Substitutions in an antibody Fv designed against amicyanin

The target was amicyanin from Alphaproteobacteria: MKPTFVMLIAAALVTGPALGADHEVMIRGMAFQPASLSVSPGDTVTLVNAEGAAHTATARGGGFDTGRLKRDQSATIRIAAAGSLSYFCKLHPAMKGRIAAR

The starting Fv, numbered sequentially along each chain, was: VH: QVQLVQSGAEVKKPGASVKVSCKASGYTFTSDDINWVRQAPGQGLEWMGWINPNIGNTDYAQKVQGRVTMTADTSTSTAYMDLRSLRSDDTAVYYCARASYEDTHVFMDVWGQGTTVTVSS VL: DIVMTQTPLSLSVTPGQPASISCKSSQSVVYDNGINYLYWYLQKPGQPPQLLIYEASNRFSGVPDRFSGSGSGTDFTLKISRVEAEDVGIYYCMQSLDSPDTFGQGTKVEIK

A model of the two together, with the target as the first chain:
Amino acid sequence: MKPTFVMLIAAALVTGPALGADHEVMIRGMAFQPASLSVSPGDTVTLVNAEGAAHTATARGGGFDTGRLKRDQSATIRIAAAGSLSYFCKLHPAMKGRIAAR
Amino acid sequence: QVQLVQSGAEVKKPGASVKVSCKASGYTFTSDDINWVRQAPGQGLEWMGWINPNIGNTDYAQKVQGRVTMTADTSTSTAYMDLRSLRSDDTAVYYCARASYEDTHVFMDVWGQGTTVTVSS
Amino acid sequence: DIVMTQTPLSLSVTPGQPASISCKSSQSVVYDNGINYLYWYLQKPGQPPQLLIYEASNRFSGVPDRFSGSGSGTDFTLKISRVEAEDVGIYYCMQSLDSPDTFGQGTKVEIK
């Protein structure tokens, strides 16, 4: 009977590029849902327009702009760096969102 | 002054591809969408799709879905429309048009001069 | 797709007389907030289209005040109060509420 199992774990560190998670922001009710989103650098954010009015998601300072998304259209943005991005709809400027990457 | 200047006329055979260019000047290229609209001889206007040059996302009309690719080169401020597997009914003048924003309004305000593509055997 | 239907398809107008073009959509082009995503373009002979009216009733910059747009929902009208020689061409309505953007068949306006 061998009571000792010495597993020689060669810790093969898998050092591939980290795959980012994808986060969804739904546009409905004249709002970004969620309006505040926390992500990590390397993640993506997919904005989906779930209503009939067209919307944009446009970062202040020019970080991204999805252009005009009509009903059921979507766009995916990549969050490359840590920081905070405030964004709004160019057609409805009172619609505001924030993406924080830590 | 805002301008869109398109590439010259093309004559193609059925089954070939065409790539039309649209060079923008006088504004920040990445701030506005570029639409593509075509007009067959003696016919009305047909929207083909648009590209947002900032992030490269597109929307295509179903009639050309699968045969069209729209791209943008921000280093040259140039949009491209690549139409593949050409048929005789693709014979048309192809326009690019900027969709811009003013306050909360959006409209296609600046059009290129048009590019005639003739598809014939 | 939203179908846009223009009438008439052709107009022959005495200079200085009014002209009126109807555009009907197969579905409402109004959603939320009351905005009509309805546009009018003029294509003069040998030229690209040029914007006349945006959002049903707003004249684009530089468009003469003899052009006016009206209507809501599915029924829209472009009026030219006094047709001039430079107004010759083909007029198109277009909706941009829903993808794809769609145009009417066009209305040819000519001087008699």

All structures and binding effects described here came from computational prediction, not laboratory measurement.

1. Heavy-chain Trp50Arg was predicted to weaken binding greatly relative to the starting design, which remained the baseline. The tryptophan had grazed target Thr66, Arg68 and Gln73, and the candidate yielded no reliable bound structure. A positive charge beside target Arg68 may have been repelled, or the ring may have supported the antibody's loops.

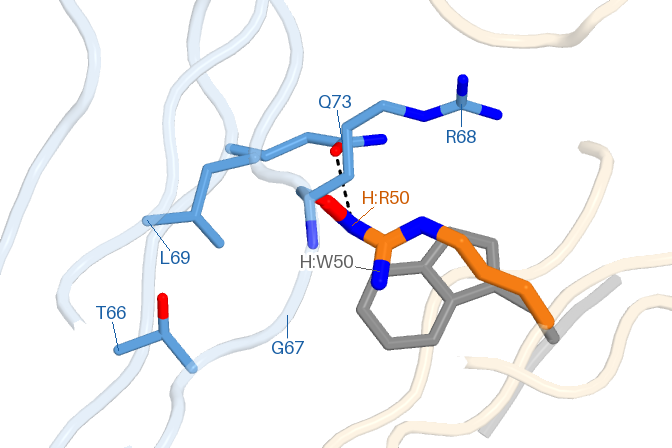
Heavy-chain Trp50Arg near target Thr66, Arg68 and Gln73, with the old side chain gray, the new one orange and target residues blue. These views use one predicted model apiece and draw its polar contacts as dashes; a bond that most other predictions lack is treated as absent in the text.

2. The candidate with heavy-chain Tyr101Leu/light-chain Asp32Gly was expected to be a much weaker binder and was dropped. The tyrosine had rested against target Thr56, Lys90 and Leu91, while the aspartate only brushed target Met30. The new complex could not be modelled reliably. Losing the broad aromatic surface seemed the likelier cause, although the substitutions were not separated.

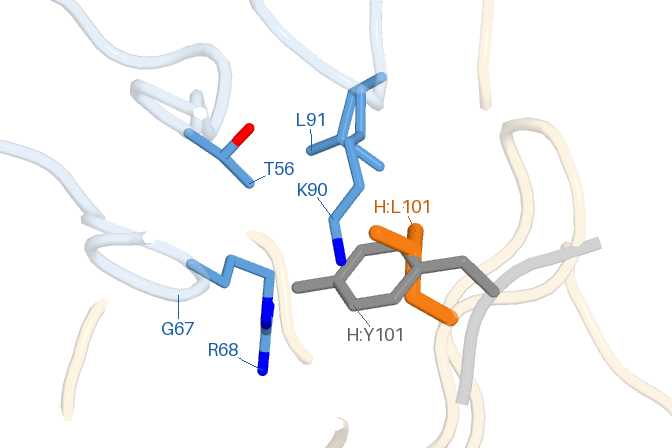
Heavy-chain Tyr101Leu near target Thr56, Lys90 and Leu91.

3. Light-chain Ser96Asp was predicted to improve binding and entered the baseline. In CDR-L3, the serine had hydrogen-bonded to target Arg68 and Lys70. Aspartate formed salt bridges with both, suggesting that negative charge suited this basic patch. Heavy-chain Asn52 also gained hydrogen bonds to the target backbone at Asp65 and Thr66.

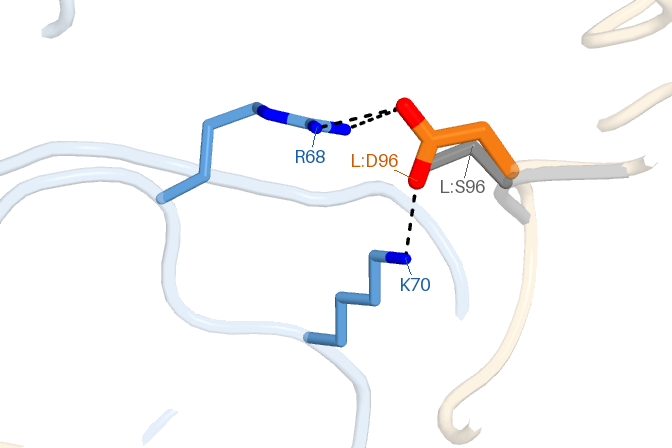
Light-chain Ser96Asp with target Arg68 and Lys70.

4. Together, heavy-chain Asn54Ser/light-chain Asn33Tyr were predicted to boost binding, and both were carried forward. The smaller serine, in CDR-H2, kept the hydrogen bond to the backbone of target Asp65 but no longer reached Phe64. In CDR-L1, tyrosine replaced a glancing contact with target His92 by packing against Met30 and Ala53. Either substitution could have supplied the gain.

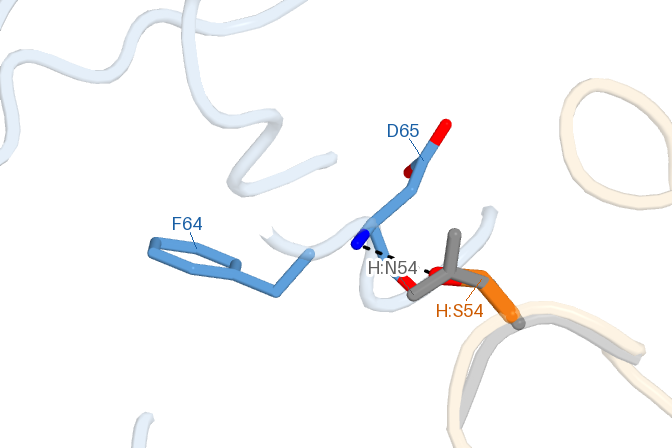
Heavy-chain Asn54Ser beside target Phe64 and Asp65.

5. Light-chain Tyr33Met left predicted binding essentially unchanged, so tyrosine stayed. Methionine lost the packing against target Met30 and Ala53, while heavy-chain Tyr101 gained contact with target Arg68. Either the light-chain ring contributed little or the new contact compensated.

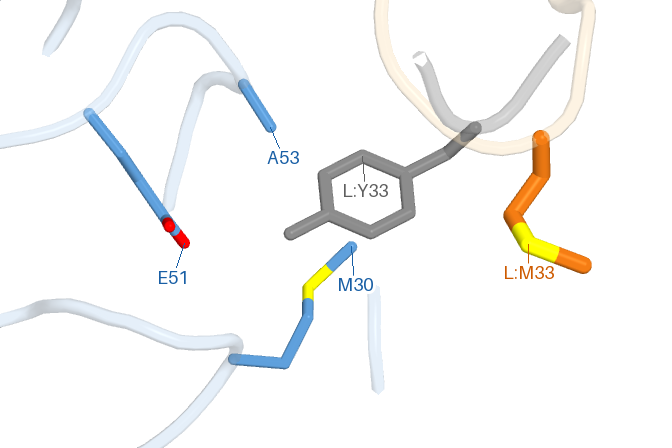
Light-chain Tyr33Met near target Met30, Glu51 and Ala53.

6. Heavy-chain Tyr101Arg was predicted to impair binding severely and was discarded. It removed the CDR-H3 ring that lay against target Thr56, Lys90 and Leu91, and no dependable binding arrangement emerged. Repulsion from target Lys90 was possible, but a need for the tyrosine itself would also fit the earlier leucine candidate.

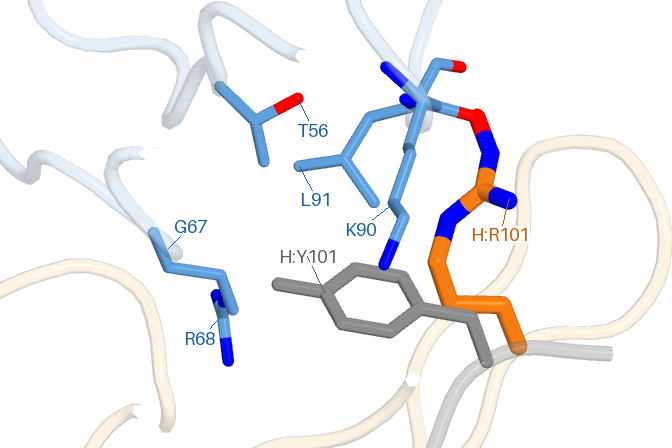
Heavy-chain Tyr101Arg near target Thr56, Arg68, Lys90 and Leu91.

7. With heavy-chain Ser54Met/light-chain Asp96Tyr, the Fv was expected to be a far weaker binder, and the baseline stood. Methionine could not reproduce serine's hydrogen bond to target Asp65, nor tyrosine the salt bridge to target Arg68, and both added bulk. Their separate effects were unknown, and the antibody's placement was uncertain.

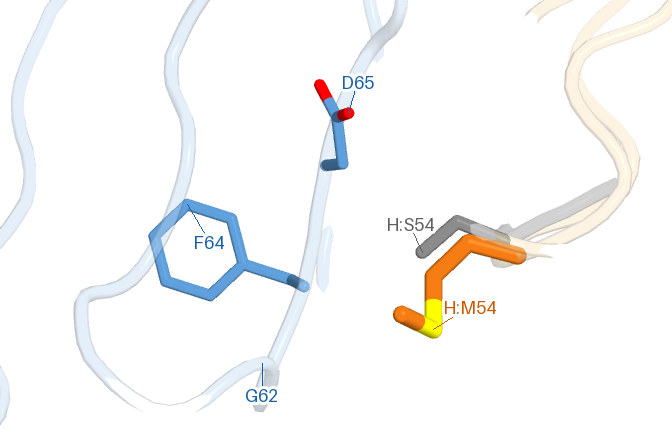
Heavy-chain Ser54Met near target Gly62, Phe64 and Asp65.

8. Heavy-chain Asn57His was predicted to diminish binding and was not kept. The CDR-H2 asparagine had hydrogen-bonded to the backbone of target Thr66. Histidine instead bonded to the backbone of target Ser74 and touched Ala75, and heavy-chain Asn52 lost its own bond to target Thr66. Added packing elsewhere apparently did not make up for releasing that backbone.

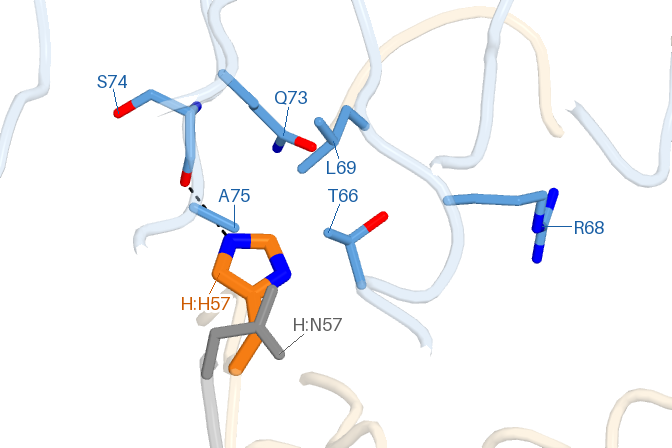
Heavy-chain Asn57His with target Thr66, Ser74 and Ala75.

9. Heavy-chain Ser54Ala was predicted to weaken binding sharply, so serine remained. Alanine still touched target Asp65 but had no hydroxyl to bond with its backbone. Heavy-chain Asn52 also lost its bonds to the backbone of target Asp65 and Thr66, although nearby packing increased. Since asparagine and serine had both made the bond, position 54 probably helped hold a local polar network together.

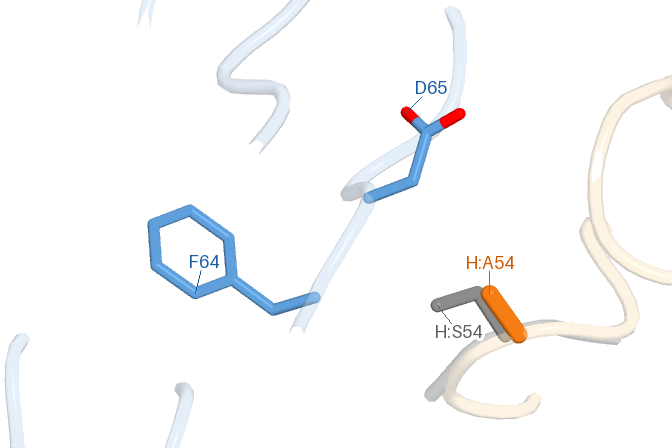
Heavy-chain Ser54Ala beside target Phe64 and Asp65.

10. The light-chain Tyr31Asp candidate was expected to be a stronger binder and became the baseline. Tyrosine had contacted target Gly52 and Ala53, whereas aspartate touched only Ala53. However, light-chain Asp32 took over the packing and hydrogen bonding at target Gly52, and light-chain Tyr33 gained a bond to the backbone of target Met30. The smaller residue may have let CDR-L1 settle closer.

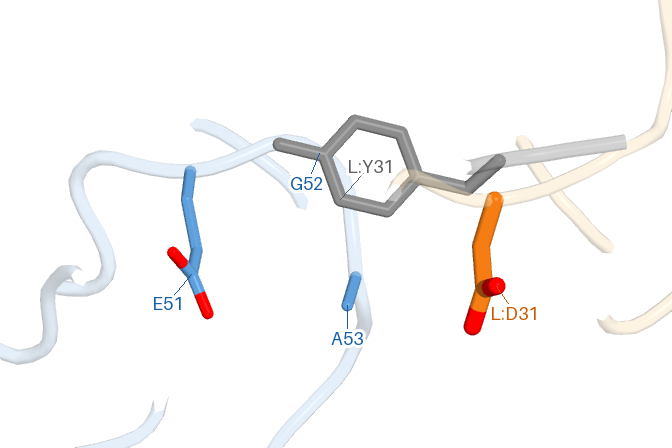
Light-chain Tyr31Asp with target Glu51, Gly52 and Ala53.

11. Light-chain Leu97Glu made little difference to predicted binding and was not adopted. Both side chains only skimmed target Gly52 and Lys70, although light-chain Asp32 gained a backbone-to-backbone bond with that glycine. The added acid formed no salt bridge, so merely lying near a lysine seemed insufficient.

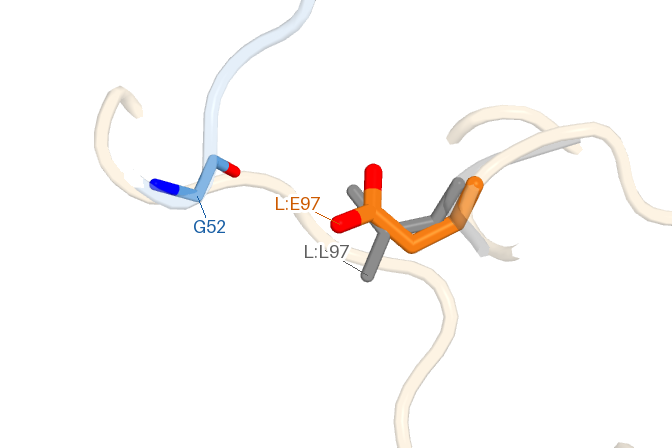
Light-chain Leu97Glu near target Gly52.

12. Light-chain Tyr33Asn/Ser99Arg was expected to bind about as well as the baseline, which was retained. Asparagine kept contact with target Met30 and hydrogen-bonded to His92, but gave up tyrosine's bonds to target Met30 and Glu51 and its packing against Ala53. Arginine lay along target Lys70 and Gln73, which serine had scarcely reached. The changes may have cancelled, or each may have mattered little.

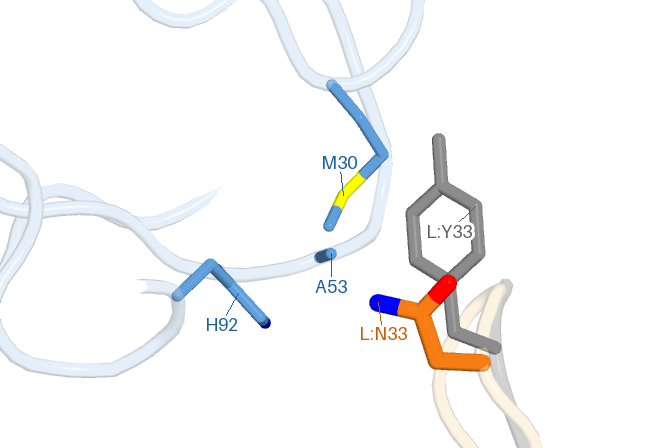
Light-chain Tyr33Asn near target Met30, Ala53 and His92, with the old binder superimposed on the new pose.

13. After heavy-chain Ser31Asp, predicted binding stayed level, and the baseline was unchanged. This CDR-H1 residue hydrogen-bonded to target Lys90 through its backbone both before and after, which probably explained why the side chain had little influence.

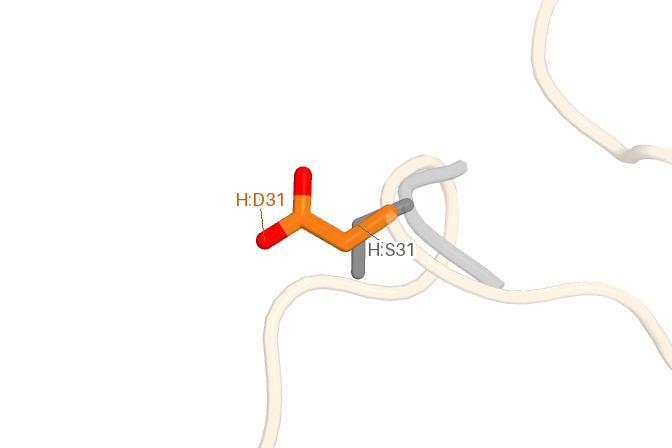
Heavy-chain Ser31Asp, with no target residue near enough to be drawn.

14. Heavy-chain Ile55Leu was predicted to be roughly neutral and was set aside. Leucine preserved contact with target Asp65, Thr66 and Ile77 but lost Phe64, while heavy-chain Tyr101 gained a bond to the backbone of target Arg68. A similar hydrophobic side chain apparently served equally well.

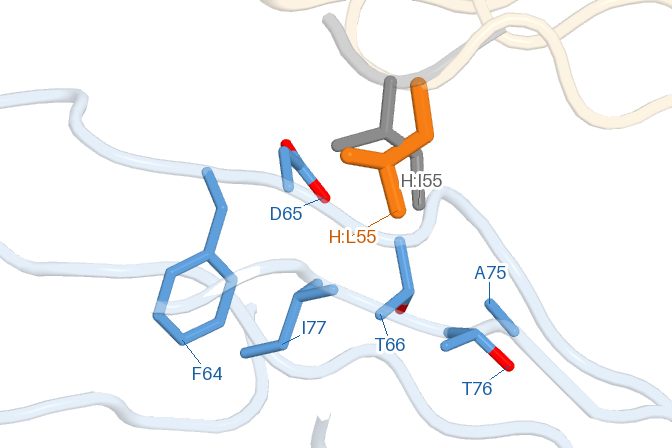
Heavy-chain Ile55Leu among target Phe64, Asp65, Thr66 and Ile77.

15. Heavy-chain Ile55Phe/light-chain Tyr37Met was predicted neither to improve nor to impair binding appreciably, so the baseline held. Phenylalanine retained target Phe64, Asp65 and Ile77 but lost Thr66, and methionine gave up faint contacts with target Arg68 and Leu91. Heavy-chain Ser54 lost its hydrogen bond to target Asp65 while heavy-chain Asn52 gained one to that residue, perhaps providing compensation that the alanine candidate had lacked.

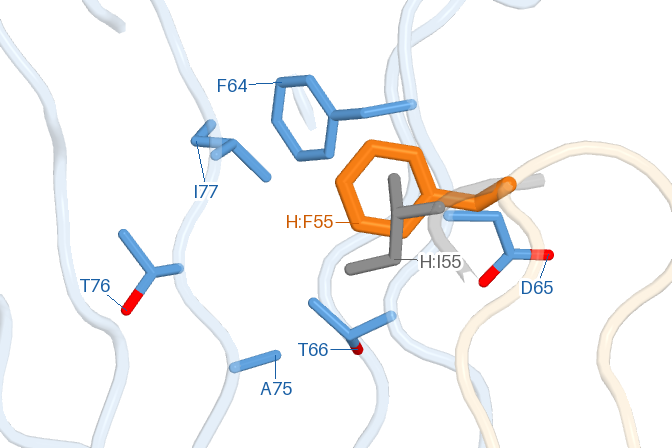
Heavy-chain Ile55Phe among target Phe64, Asp65, Thr66 and Ile77.

16. Light-chain Asp96Ser/Ser99Arg gave about the same predicted binding and was not carried forward. The salt bridges to target Arg68 and Lys70 reverted to hydrogen bonds, and light-chain Asp32 let go of target Gly52. Meanwhile, the new arginine leaned against target Lys70 and Gln73, and heavy-chain Tyr101 and light-chain Tyr37 gained contacts with target Arg68. These gains may have offset the earlier benefit of aspartate.

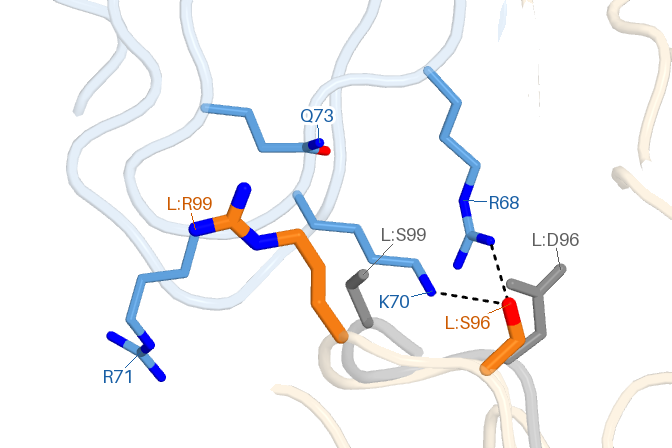
Light-chain Asp96Ser/Ser99Arg with target Arg68, Lys70, Arg71 and Gln73.

17. Heavy-chain Thr30Ser/light-chain Tyr37Trp had no clear effect on predicted binding, and neither was kept. Serine lost threonine's marginal contact with target Asp65. Tryptophan rested against target Leu91, where tyrosine had only grazed Leu91 and Arg68. Both positions appeared peripheral.

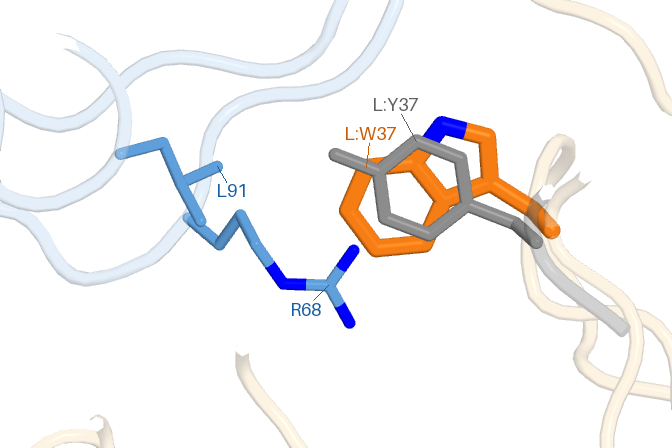
Light-chain Tyr37Trp near target Arg68 and Leu91.

The best design was candidate 10, combining heavy-chain Asn54Ser with light-chain Tyr31Asp/Asn33Tyr/Ser96Asp. It was expected to be a much stronger binder than the starting Fv, and its interface was modelled with confidence.

Its sequence was: VH: QVQLVQSGAEVKKPGASVKVSCKASGYTFTSDDINWVRQAPGQGLEWMGWINPSIGNTDYAQKVQGRVTMTADTSTSTAYMDLRSLRSDDTAVYYCARASYEDTHVFMDVWGQGTTVTVSS VL: DIVMTQTPLSLSVTPGQPASISCKSSQSVVDDYGINYLYWYLQKPGQPPQLLIYEASNRFSGVPDRFSGSGSGTDFTLKISRVEAEDVGIYYCMQDLDSPDTFGQGTKVEIK

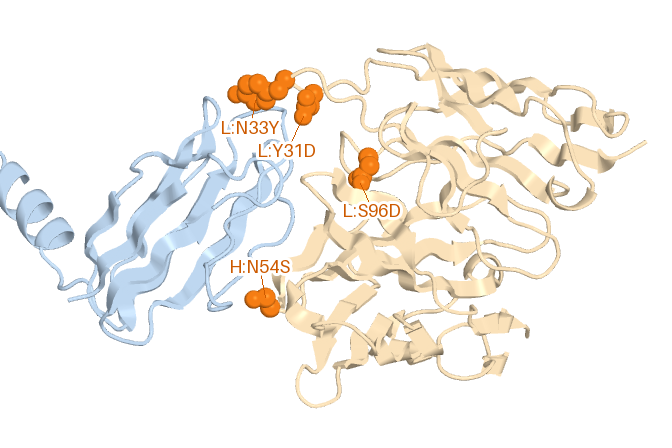
The final complex, with the target pale blue, the binder pale orange and side chains that differ from the start as orange spheres.

Against amicyanin, the predictions favored compact polar residues at heavy-chain positions 52, 54 and 57, along the target backbone around Asp65 and Thr66. Beside them, heavy-chain position 55 accepted several hydrophobic side chains against target Ile77. Tyrosine was preferred at heavy-chain position 101, covering target Thr56, Arg68, Lys90 and Leu91.

Opposite target Arg68 and Lys70, the predictions favored light-chain Asp96, although serine did about as well when paired with light-chain Arg99. They also preferred aspartate to tyrosine at light-chain position 31, with its neighbors engaging target Met30 and Gly52, while light-chain positions 33 and 37 were more tolerant. They argued against arginine at heavy-chain positions 50 and 101, histidine at 57 and alanine at 54, and against placing bulky residues at heavy-chain 54 and light-chain 96 together.